# Substitutions in a nanobody against a PemK/MazF family toxin

The target was a bacterial PemK/MazF family toxin of a type II toxin-antitoxin system.

Target sequence: MKRGEVRWHTFKPPDKQRPVVILTRDSVIDYMDRITIAPITTTIRDIPTEVYLTPAHGVPRVSVVSLDNITTIQKHLIGRLITVLPPEKIDEIENAICFALGIDR

Starting nanobody, numbered sequentially along the chain: EVQLVESGGGLVQPGGSLTLSCAASGFTFSNYYMAWYRQAPGKKRELVAGVGPRGRTEYMDSVKGRFTISRDNAKNSVYLQMNSLRAEDTAVYYCAAIKVDPPDDEYWGQGTLVTVSS

Predicted structure:
């Protein structure tokens, strides 16, 4: 498991199984019981805290990573690998995190 | 009746420019992600460029800096400005409308042919 991987996760009802992007840095993942993630959704509001993914990135339909819904989940509940995001998408996600959290360096 | 009508395709020399247009009717345009896809013979259809309901854009890598997508919600239209055209851009270009909130139906135009040939 590495930062930038997209994996399946099952959220509590009424939510269902959704793809999530692993955000926790690689150097600590093996030592953590909980992992920071952002969900991927096909419900697109087109706001600056969302990062577009397309089928070229390994999703079946145009989707967004939602940085408004960053959360931590139990590592052992994180499912199988779907895809690995390219570096340019990781950069976009990092910028959207900074925007969502008001980090204006 | 939902309609997506593409126009602006044609024959152009390498390095040339074309503007594709897509006029939409029969649905609430502002609730849709609008996109241009293309399909060359023997290849899978691929997303070229897309624009969200609030104007945020996405491009495939090979067209970044050459193509510009835009939308006019008042005219229910989406456009693709194609500059610095190359032989590999030769394809049938399709307008697509993808409902995103809530996610639901996809609609497709019949396509417009773009040929880039010396």
């Amino acid at each position: 498991m590495k930062r930038g991987e997209v994996r399946w996760h099952t959220f509590k009802p009424p939510d269902k199984q959704r793809p999530v992007v692993i955000l926790t840095r690689d150097s600590v993942i093996d030592y953590m019981d909980r992992i920071t993630i952002a969900p991927i959704t096909t419900t697109i509001r087109d706001i600056p805290t969302e990062v577009y993914l397309t089928p070229a990135h390994g999703v079946p339909r145009v989707s967004v990573v939602s940085l408004d819904n960053i959360t931590t989940i139990q590592k052992h509940l994180i499912g199988r690998l779907i895809t690995v995001l390219p570096p340019e998408k990781i950069d976009e996600i990092e910028n959207a995190i900074c925007f969502a959290l008001g980090i204006d360096r | 009746e939902v309609q997506l009508v593409e126009s602006g395709g044609g024959l152009v020399q390498p390095g040339g420019s074309l503007t594709l247009s897509c006029a939409a009717s029969g649905f609430t345009f502002s609730n849709y992600y609008m996109a241009w896809y293309r399909q060359a013979p023997g290849k899978k259809r691929e997303l070229v460029a897309g624009v969200g309901p609030r104007g945020r854009t996405e491009y495939m890598d090979s067209v970044k800096g050459r193509f510009t997508i835009s939308r006019d919600n008042a005219k229910n239209s989406v456009y693709l400005q194609m500059n610095s055209l190359r032989a590999e851009d030769t394809a049938v270009y399709y307008c697509a409308a993808i409902k995103v909130d809530p996610p639901d139906d996809e609609y497709w135009g019949q396509g417009t042919l773009v040929t880039v040939s010396s």

All structures and effects on binding described here were computed, with an interface score standing in for experiment.

## Trial 1: Ser30 to Thr, Gly55 to Asn and Val100 to Thr

Changing Ser30 to Thr in CDR1, Gly55 to Asn in CDR2 and Val100 to Thr in CDR3 was computed to be favorable, and the variant became the working design. Position 30 had no stable target contact before or after. Asn55 kept a backbone hydrogen bond to target Asp46, and Thr100 kept valine's packing and main-chain hydrogen bond with target Ile44. Elsewhere, the binder's backbone gained a hydrogen bond between Pro103 and target Arg61 and lost one between Arg56 and target Asp46. These contacts did not single out any one substitution.

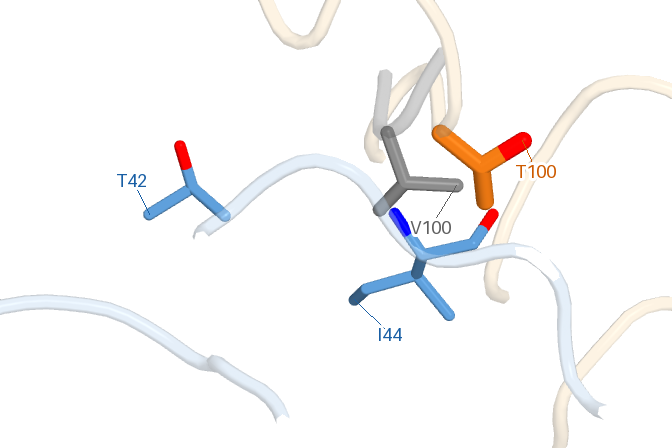
Val100 to Thr, with the old side chain in gray, the new one in orange, and target Thr42 and Ile44 in blue. Throughout, dashed lines are the polar contacts of just the one model drawn; the discussion ignores those that don't recur across predictions.

## Trial 2: Arg56 to Trp

With Arg56 to Trp in CDR2, the modelled interface deteriorated sharply, and arginine was kept. It had packed against target Asp46 and Ile47 and hydrogen-bonded to the backbone of target Ile47 and Glu50. The variant could not be placed reliably, perhaps because a rigid indole cannot reproduce arginine's flexible reach and multiple hydrogen-bond donors.

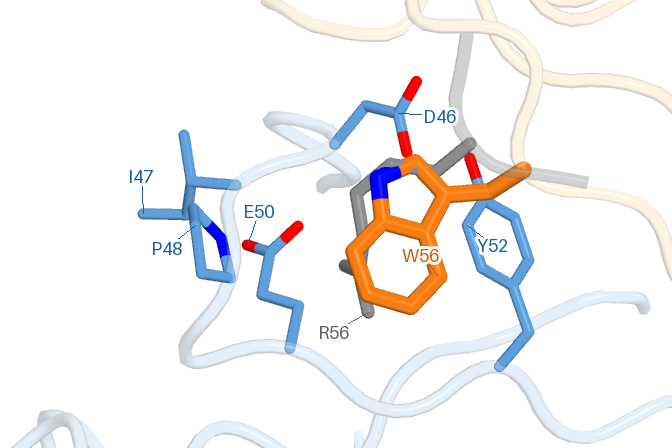
Arg56 to Trp beside target Asp46, Ile47, Pro48, Glu50 and Tyr52.

## Trial 3: Arg56 to Lys

Arg56 to Lys was far inferior by the score and was discarded. Lysine lay against target Tyr52, giving up arginine's contacts with target Asp46, Ile47 and Glu50. Positive charge alone therefore seemed insufficient, and the flat guanidinium group probably mattered for its shape or hydrogen bonding.

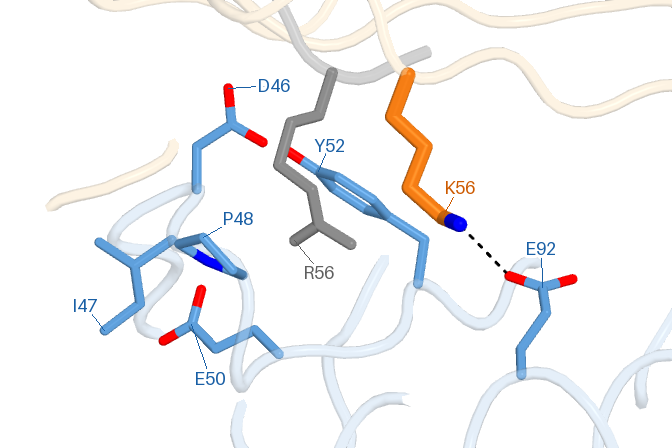
Arg56 to Lys with target Asp46, Ile47, Pro48, Glu50, Tyr52 and Glu92.

## Trial 4: Thr100 to Val

The reversion Thr100 to Val was computed to be neutral, so threonine stayed. Both residues packed against target Ile44 and paired with its backbone. Their shared small, branched shape apparently counted for more than the hydroxyl, which suggested that the gain in trial 1 came from Thr30, Asn55 or both.

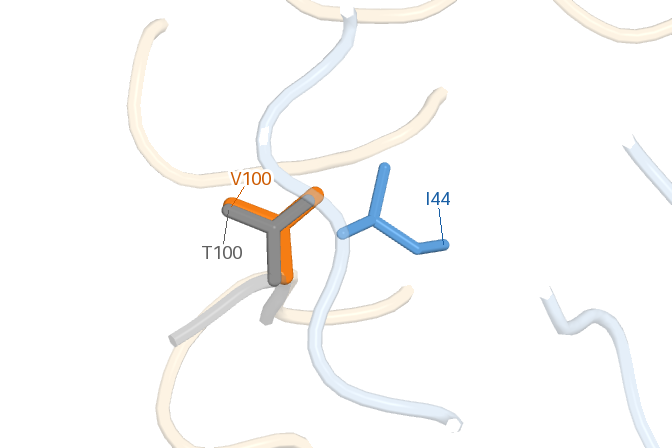
Thr100 to Val next to target Ile44.

## Trial 5: Tyr33 to Gln, Arg56 to Leu and Glu58 to Thr

Tyr33 to Gln in CDR1, combined with Arg56 to Leu and Glu58 to Thr in CDR2, greatly underperformed in silico and was dropped. Tyr33 had rested against target Tyr52 and Val62, while Glu58 had packed against the same Tyr52 and formed a salt bridge with target Lys89. No dependable binding mode emerged. Losing Arg56 might alone have sufficed, so the costs of the other substitutions remained unknown.

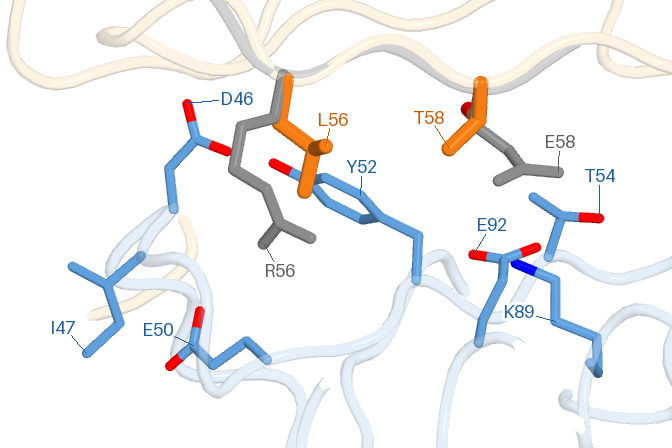
Arg56 to Leu and Glu58 to Thr, overlaid on the earlier design's pose, with target residues including Asp46, Ile47, Tyr52 and Lys89.

## Trial 6: Arg56 to His

The predicted effect of Arg56 to His was strongly negative, leaving the working design unchanged. The variant's position on the target was uncertain. Histidine can donate hydrogen bonds, but it is shorter than arginine and mostly uncharged, and probably matched the acidic stretch from target Asp46 to Glu50 poorly.

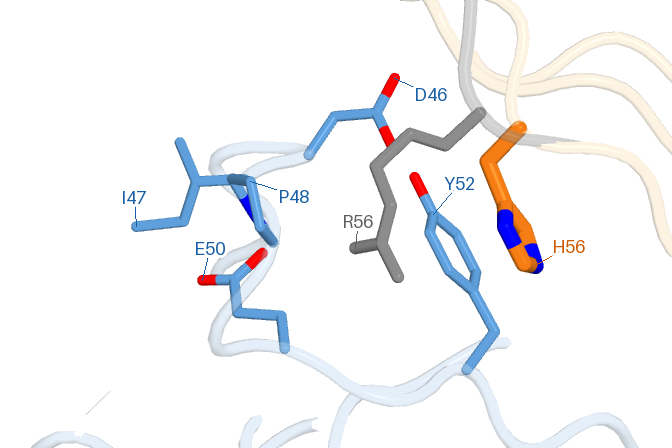
Arg56 to His near target Asp46, Ile47, Pro48, Glu50 and Tyr52.

## Trial 7: Thr100 to Tyr

Thr100 to Tyr in CDR3 was computed to be highly unfavorable and was not adopted. Threonine and valine had both sat against target Ile44, whereas tyrosine yielded no trustworthy pose. A main-chain hydrogen bond holds the two loops close at this point, plausibly leaving too little room for an aromatic ring.

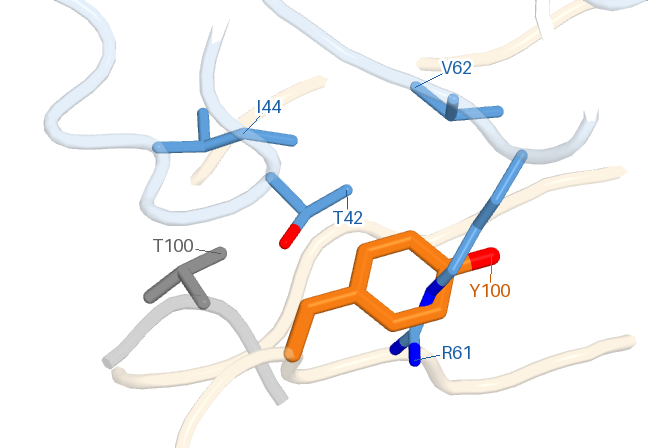
Thr100 to Tyr, superimposed on the earlier design's pose, with target Thr42, Ile44, Arg61 and Val62.

## Trial 8: Arg56 to Tyr

Arg56 to Tyr underperformed the working design in silico by a wide margin and was set aside. The complex was too uncertain for contacts to be assigned. Like tryptophan, tyrosine offered a broad packing surface, but this apparently could not replace a long, charged side chain beside target Asp46 and Ile47.

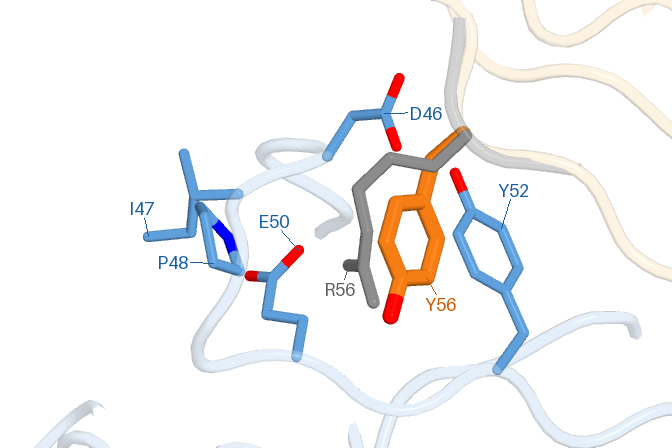
Arg56 to Tyr alongside target Asp46, Ile47, Pro48, Glu50 and Tyr52.

## Trial 9: Arg56 to Val

On changing Arg56 to Val, the modelled interface deteriorated severely, so arginine again remained. No reliable pose was obtained. Valine's short, nonpolar side chain presumably could not span the target loop, and it had no means of hydrogen-bonding to the backbone of target Ile47 or Glu50.

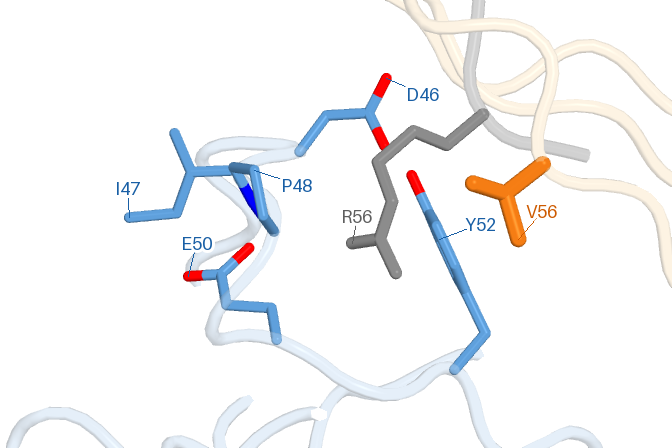
Arg56 to Val with target Asp46, Ile47, Pro48, Glu50 and Tyr52.

## Trial 10: Asp101 to Ser

Asp101 to Ser in CDR3 had a positive predicted effect and entered the working design. Aspartate had packed against target Thr43, whereas serine only grazed target Thr42. Elsewhere in the binder, Ile98 gained packing with target Val62 and Asp104 with target Arg61, and Arg56 recovered its backbone hydrogen bond to target Asp46. Pro103 lost its packing with target Thr42 and its backbone bond to target Arg61. The benefit may thus have been indirect, with a smaller, uncharged residue letting CDR3 settle differently.

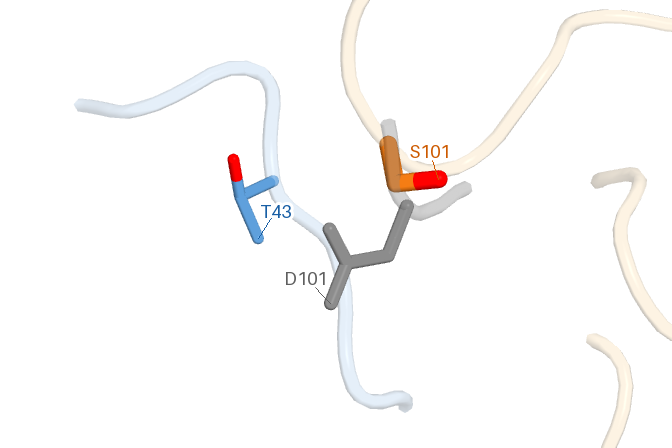
Asp101 to Ser beside target Thr43.

## Trial 11: Ile98 to Gly, Thr100 to Ser and Asp104 to Glu

Together, the CDR3 substitutions Ile98 to Gly, Thr100 to Ser and Asp104 to Glu were far inferior by the score, and none was kept. The variant had no well-defined placement. The first two removed nonpolar surface from residues that had met target Val62 and Ile44. The third lengthened a side chain that had hydrogen-bonded to target Thr42 and formed a salt bridge with target Arg61. Lost packing, a looser loop or a displaced carboxylate could each have contributed.

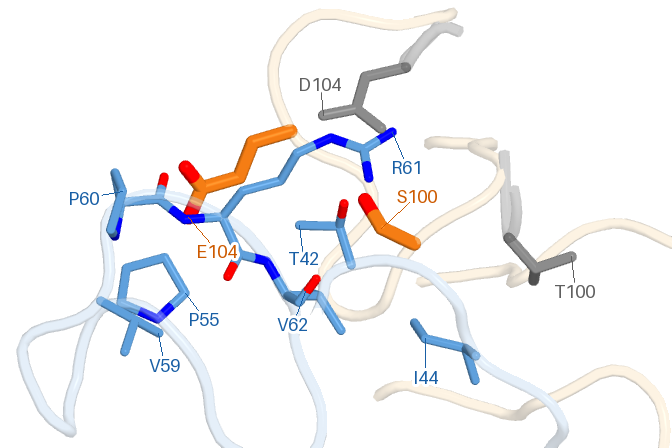
Thr100 to Ser and Asp104 to Glu, overlaid on the earlier design's pose, with target residues including Thr42, Ile44, Arg61 and Val62.

## Trial 12: Asn55 to Lys

Asn55 to Lys in CDR2 performed on a par with the working design in silico, and asparagine was retained. Both residues hydrogen-bonded to target Asp46 through their backbone, which probably explained the tolerance. The added positive charge formed no salt bridge with that aspartate.

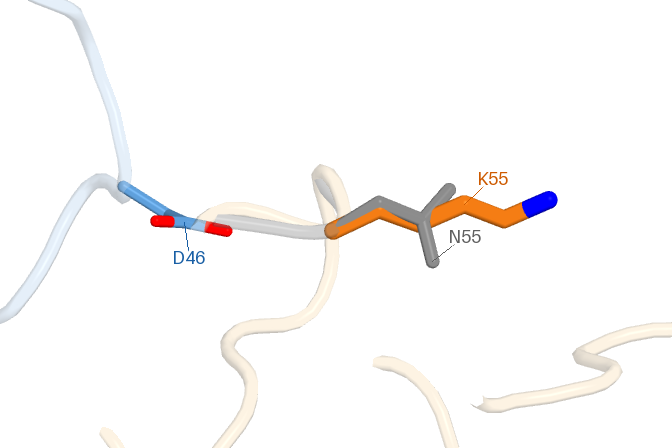
Asn55 to Lys next to target Asp46.

## Trial 13: Tyr33 to Phe

With Tyr33 to Phe in CDR1, the modelled interface improved, and the substitution was carried forward. The ring still packed against target Tyr52 and Val62, although binder Arg56 lost its hydrogen bond to the backbone of target Glu50. No new contact accounted for the gain. One possibility was that this largely nonpolar patch better suited a ring with no hydroxyl to desolvate.

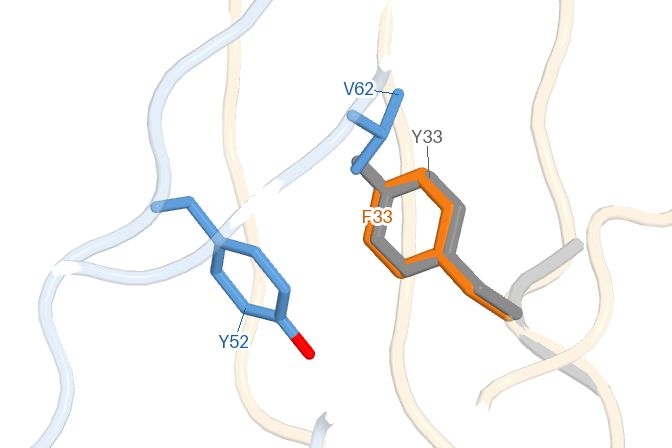
Tyr33 to Phe with target Tyr52 and Val62.

## Trial 14: Phe33 to Ile

Phe33 to Ile was computed to be very unfavorable, so phenylalanine stayed. Without the ring that had met target Tyr52 and Val62, the binder could not be positioned with confidence. Since both aromatic residues had been accommodated, the site appeared to need a ring's flat face and reach as well as hydrophobicity.

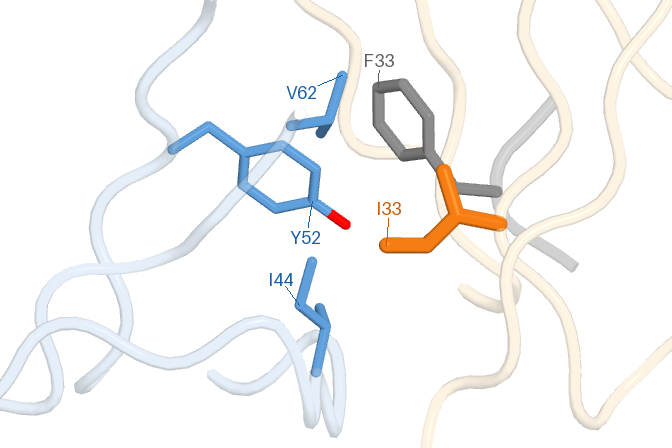
Phe33 to Ile near target Ile44, Tyr52 and Val62.

## Trial 15: Gly52 to Asn, Arg56 to His and Glu58 to Lys

The joint predicted effect of Gly52 to Asn, Arg56 to His and Glu58 to Lys in CDR2 was strongly negative, and all were discarded. No credible pose was found. Binder Gly52 had lightly touched target Asp46 and Tyr52, so a side chain there risked crowding, while Lys58 put a like charge where Glu58 had paired with target Lys89. Neither could be blamed individually, particularly as His56 alone had already been very costly.

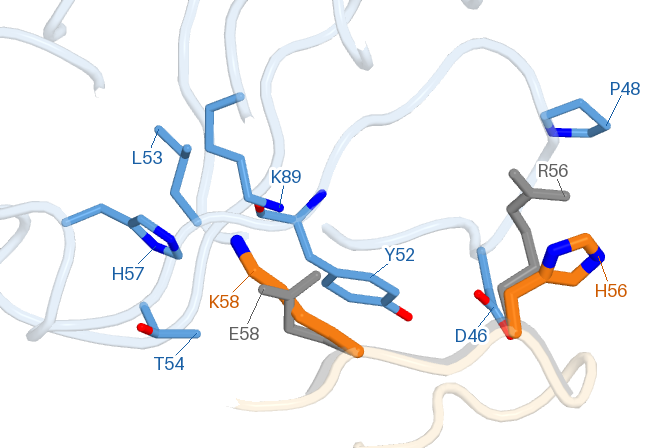
Arg56 to His and Glu58 to Lys, superimposed on the earlier design's pose, with target residues including Asp46, Pro48, Tyr52 and Lys89.

## Trial 16: Asp105 to Ile

Asp105 to Ile in CDR3 underperformed heavily in silico and was not retained. Either residue made only glancing contact with target Arg61, and binder Arg56 even regained its hydrogen bond to the backbone of target Glu50. The contacts did not explain the loss. Aspartate may have supported the loop's conformation or offered longer-range attraction to target Arg61.

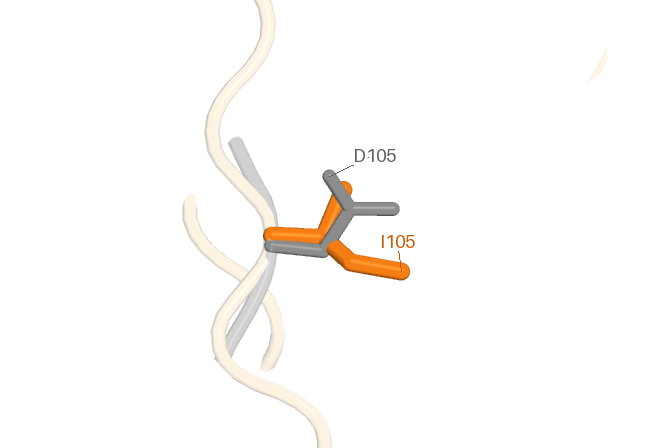
Asp105 to Ile, with no target residue near enough to be drawn.

## Trial 17: Pro53 to Asn

Pro53 to Asn in CDR2 was about equivalent by the score, and proline was kept. Packing against target Asp46 gave way to a backbone hydrogen bond to the same residue. Unlike proline, asparagine has a backbone amide hydrogen to donate, and the two interactions seemed roughly to offset each other.

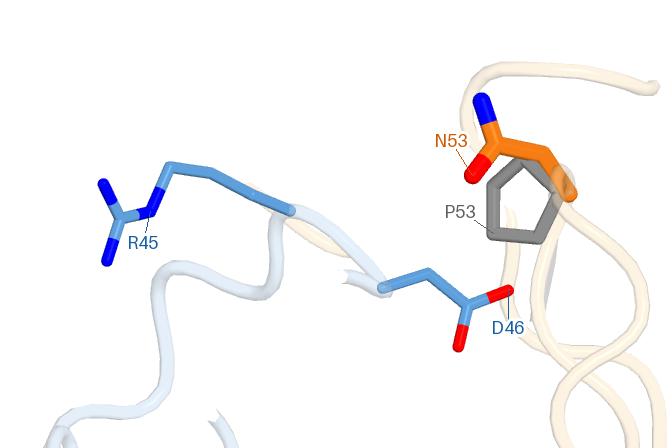
Pro53 to Asn beside target Arg45 and Asp46.

## The final design and what the target favored

The best design was the one reached in trial 13, carrying Ser30 to Thr, Tyr33 to Phe, Gly55 to Asn, Val100 to Thr and Asp101 to Ser. It was far superior to the starting nanobody by the score, and its interface was predicted with confidence.

Final sequence: EVQLVESGGGLVQPGGSLTLSCAASGFTFTNYFMAWYRQAPGKKRELVAGVGPRNRTEYMDSVKGRFTISRDNAKNSVYLQMNSLRAEDTAVYYCAAIKTSPPDDEYWGQGTLVTVSS

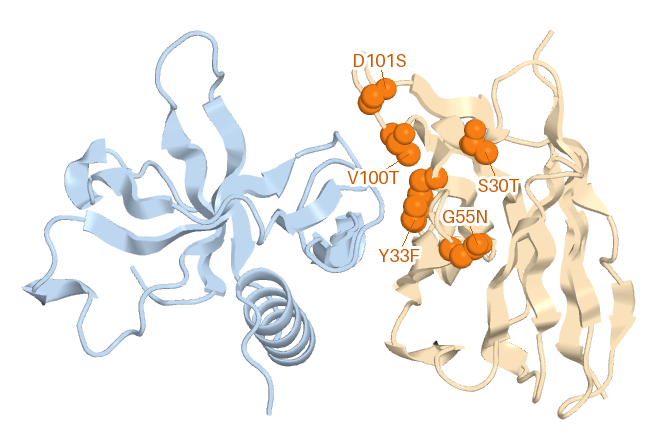
The whole final complex, with the target in pale blue, the binder in pale orange and the side chains that differ from the start as orange spheres.

The predictions favored a CDR2 that held target Asp46 through backbone hydrogen bonds from positions 54 to 56, with Arg54 and Arg56 packed against the surrounding loop. Arginine at 56 outperformed every replacement tried, although its hydrogen bonds varied among the working designs. Positions 53 and 55 each tolerated an alternative. At 33, the models preferred an aromatic ring, phenylalanine over tyrosine, against target Tyr52 and Val62. In CDR3 they favored a small, branched residue at 100 against target Ile44, and serine over aspartate at 101. Binder Ile98 covered target Val62, and Glu58 and Asp104 formed salt bridges with target Lys89 and Arg61 respectively, though none of these three was tested alone.

By the same predictions, the changes to avoid were replacing Arg56, even with lysine, exchanging the ring at 33 for a branched aliphatic side chain, placing a bulky ring at 100, and swapping the seemingly peripheral Asp105 for a hydrophobic residue such as isoleucine.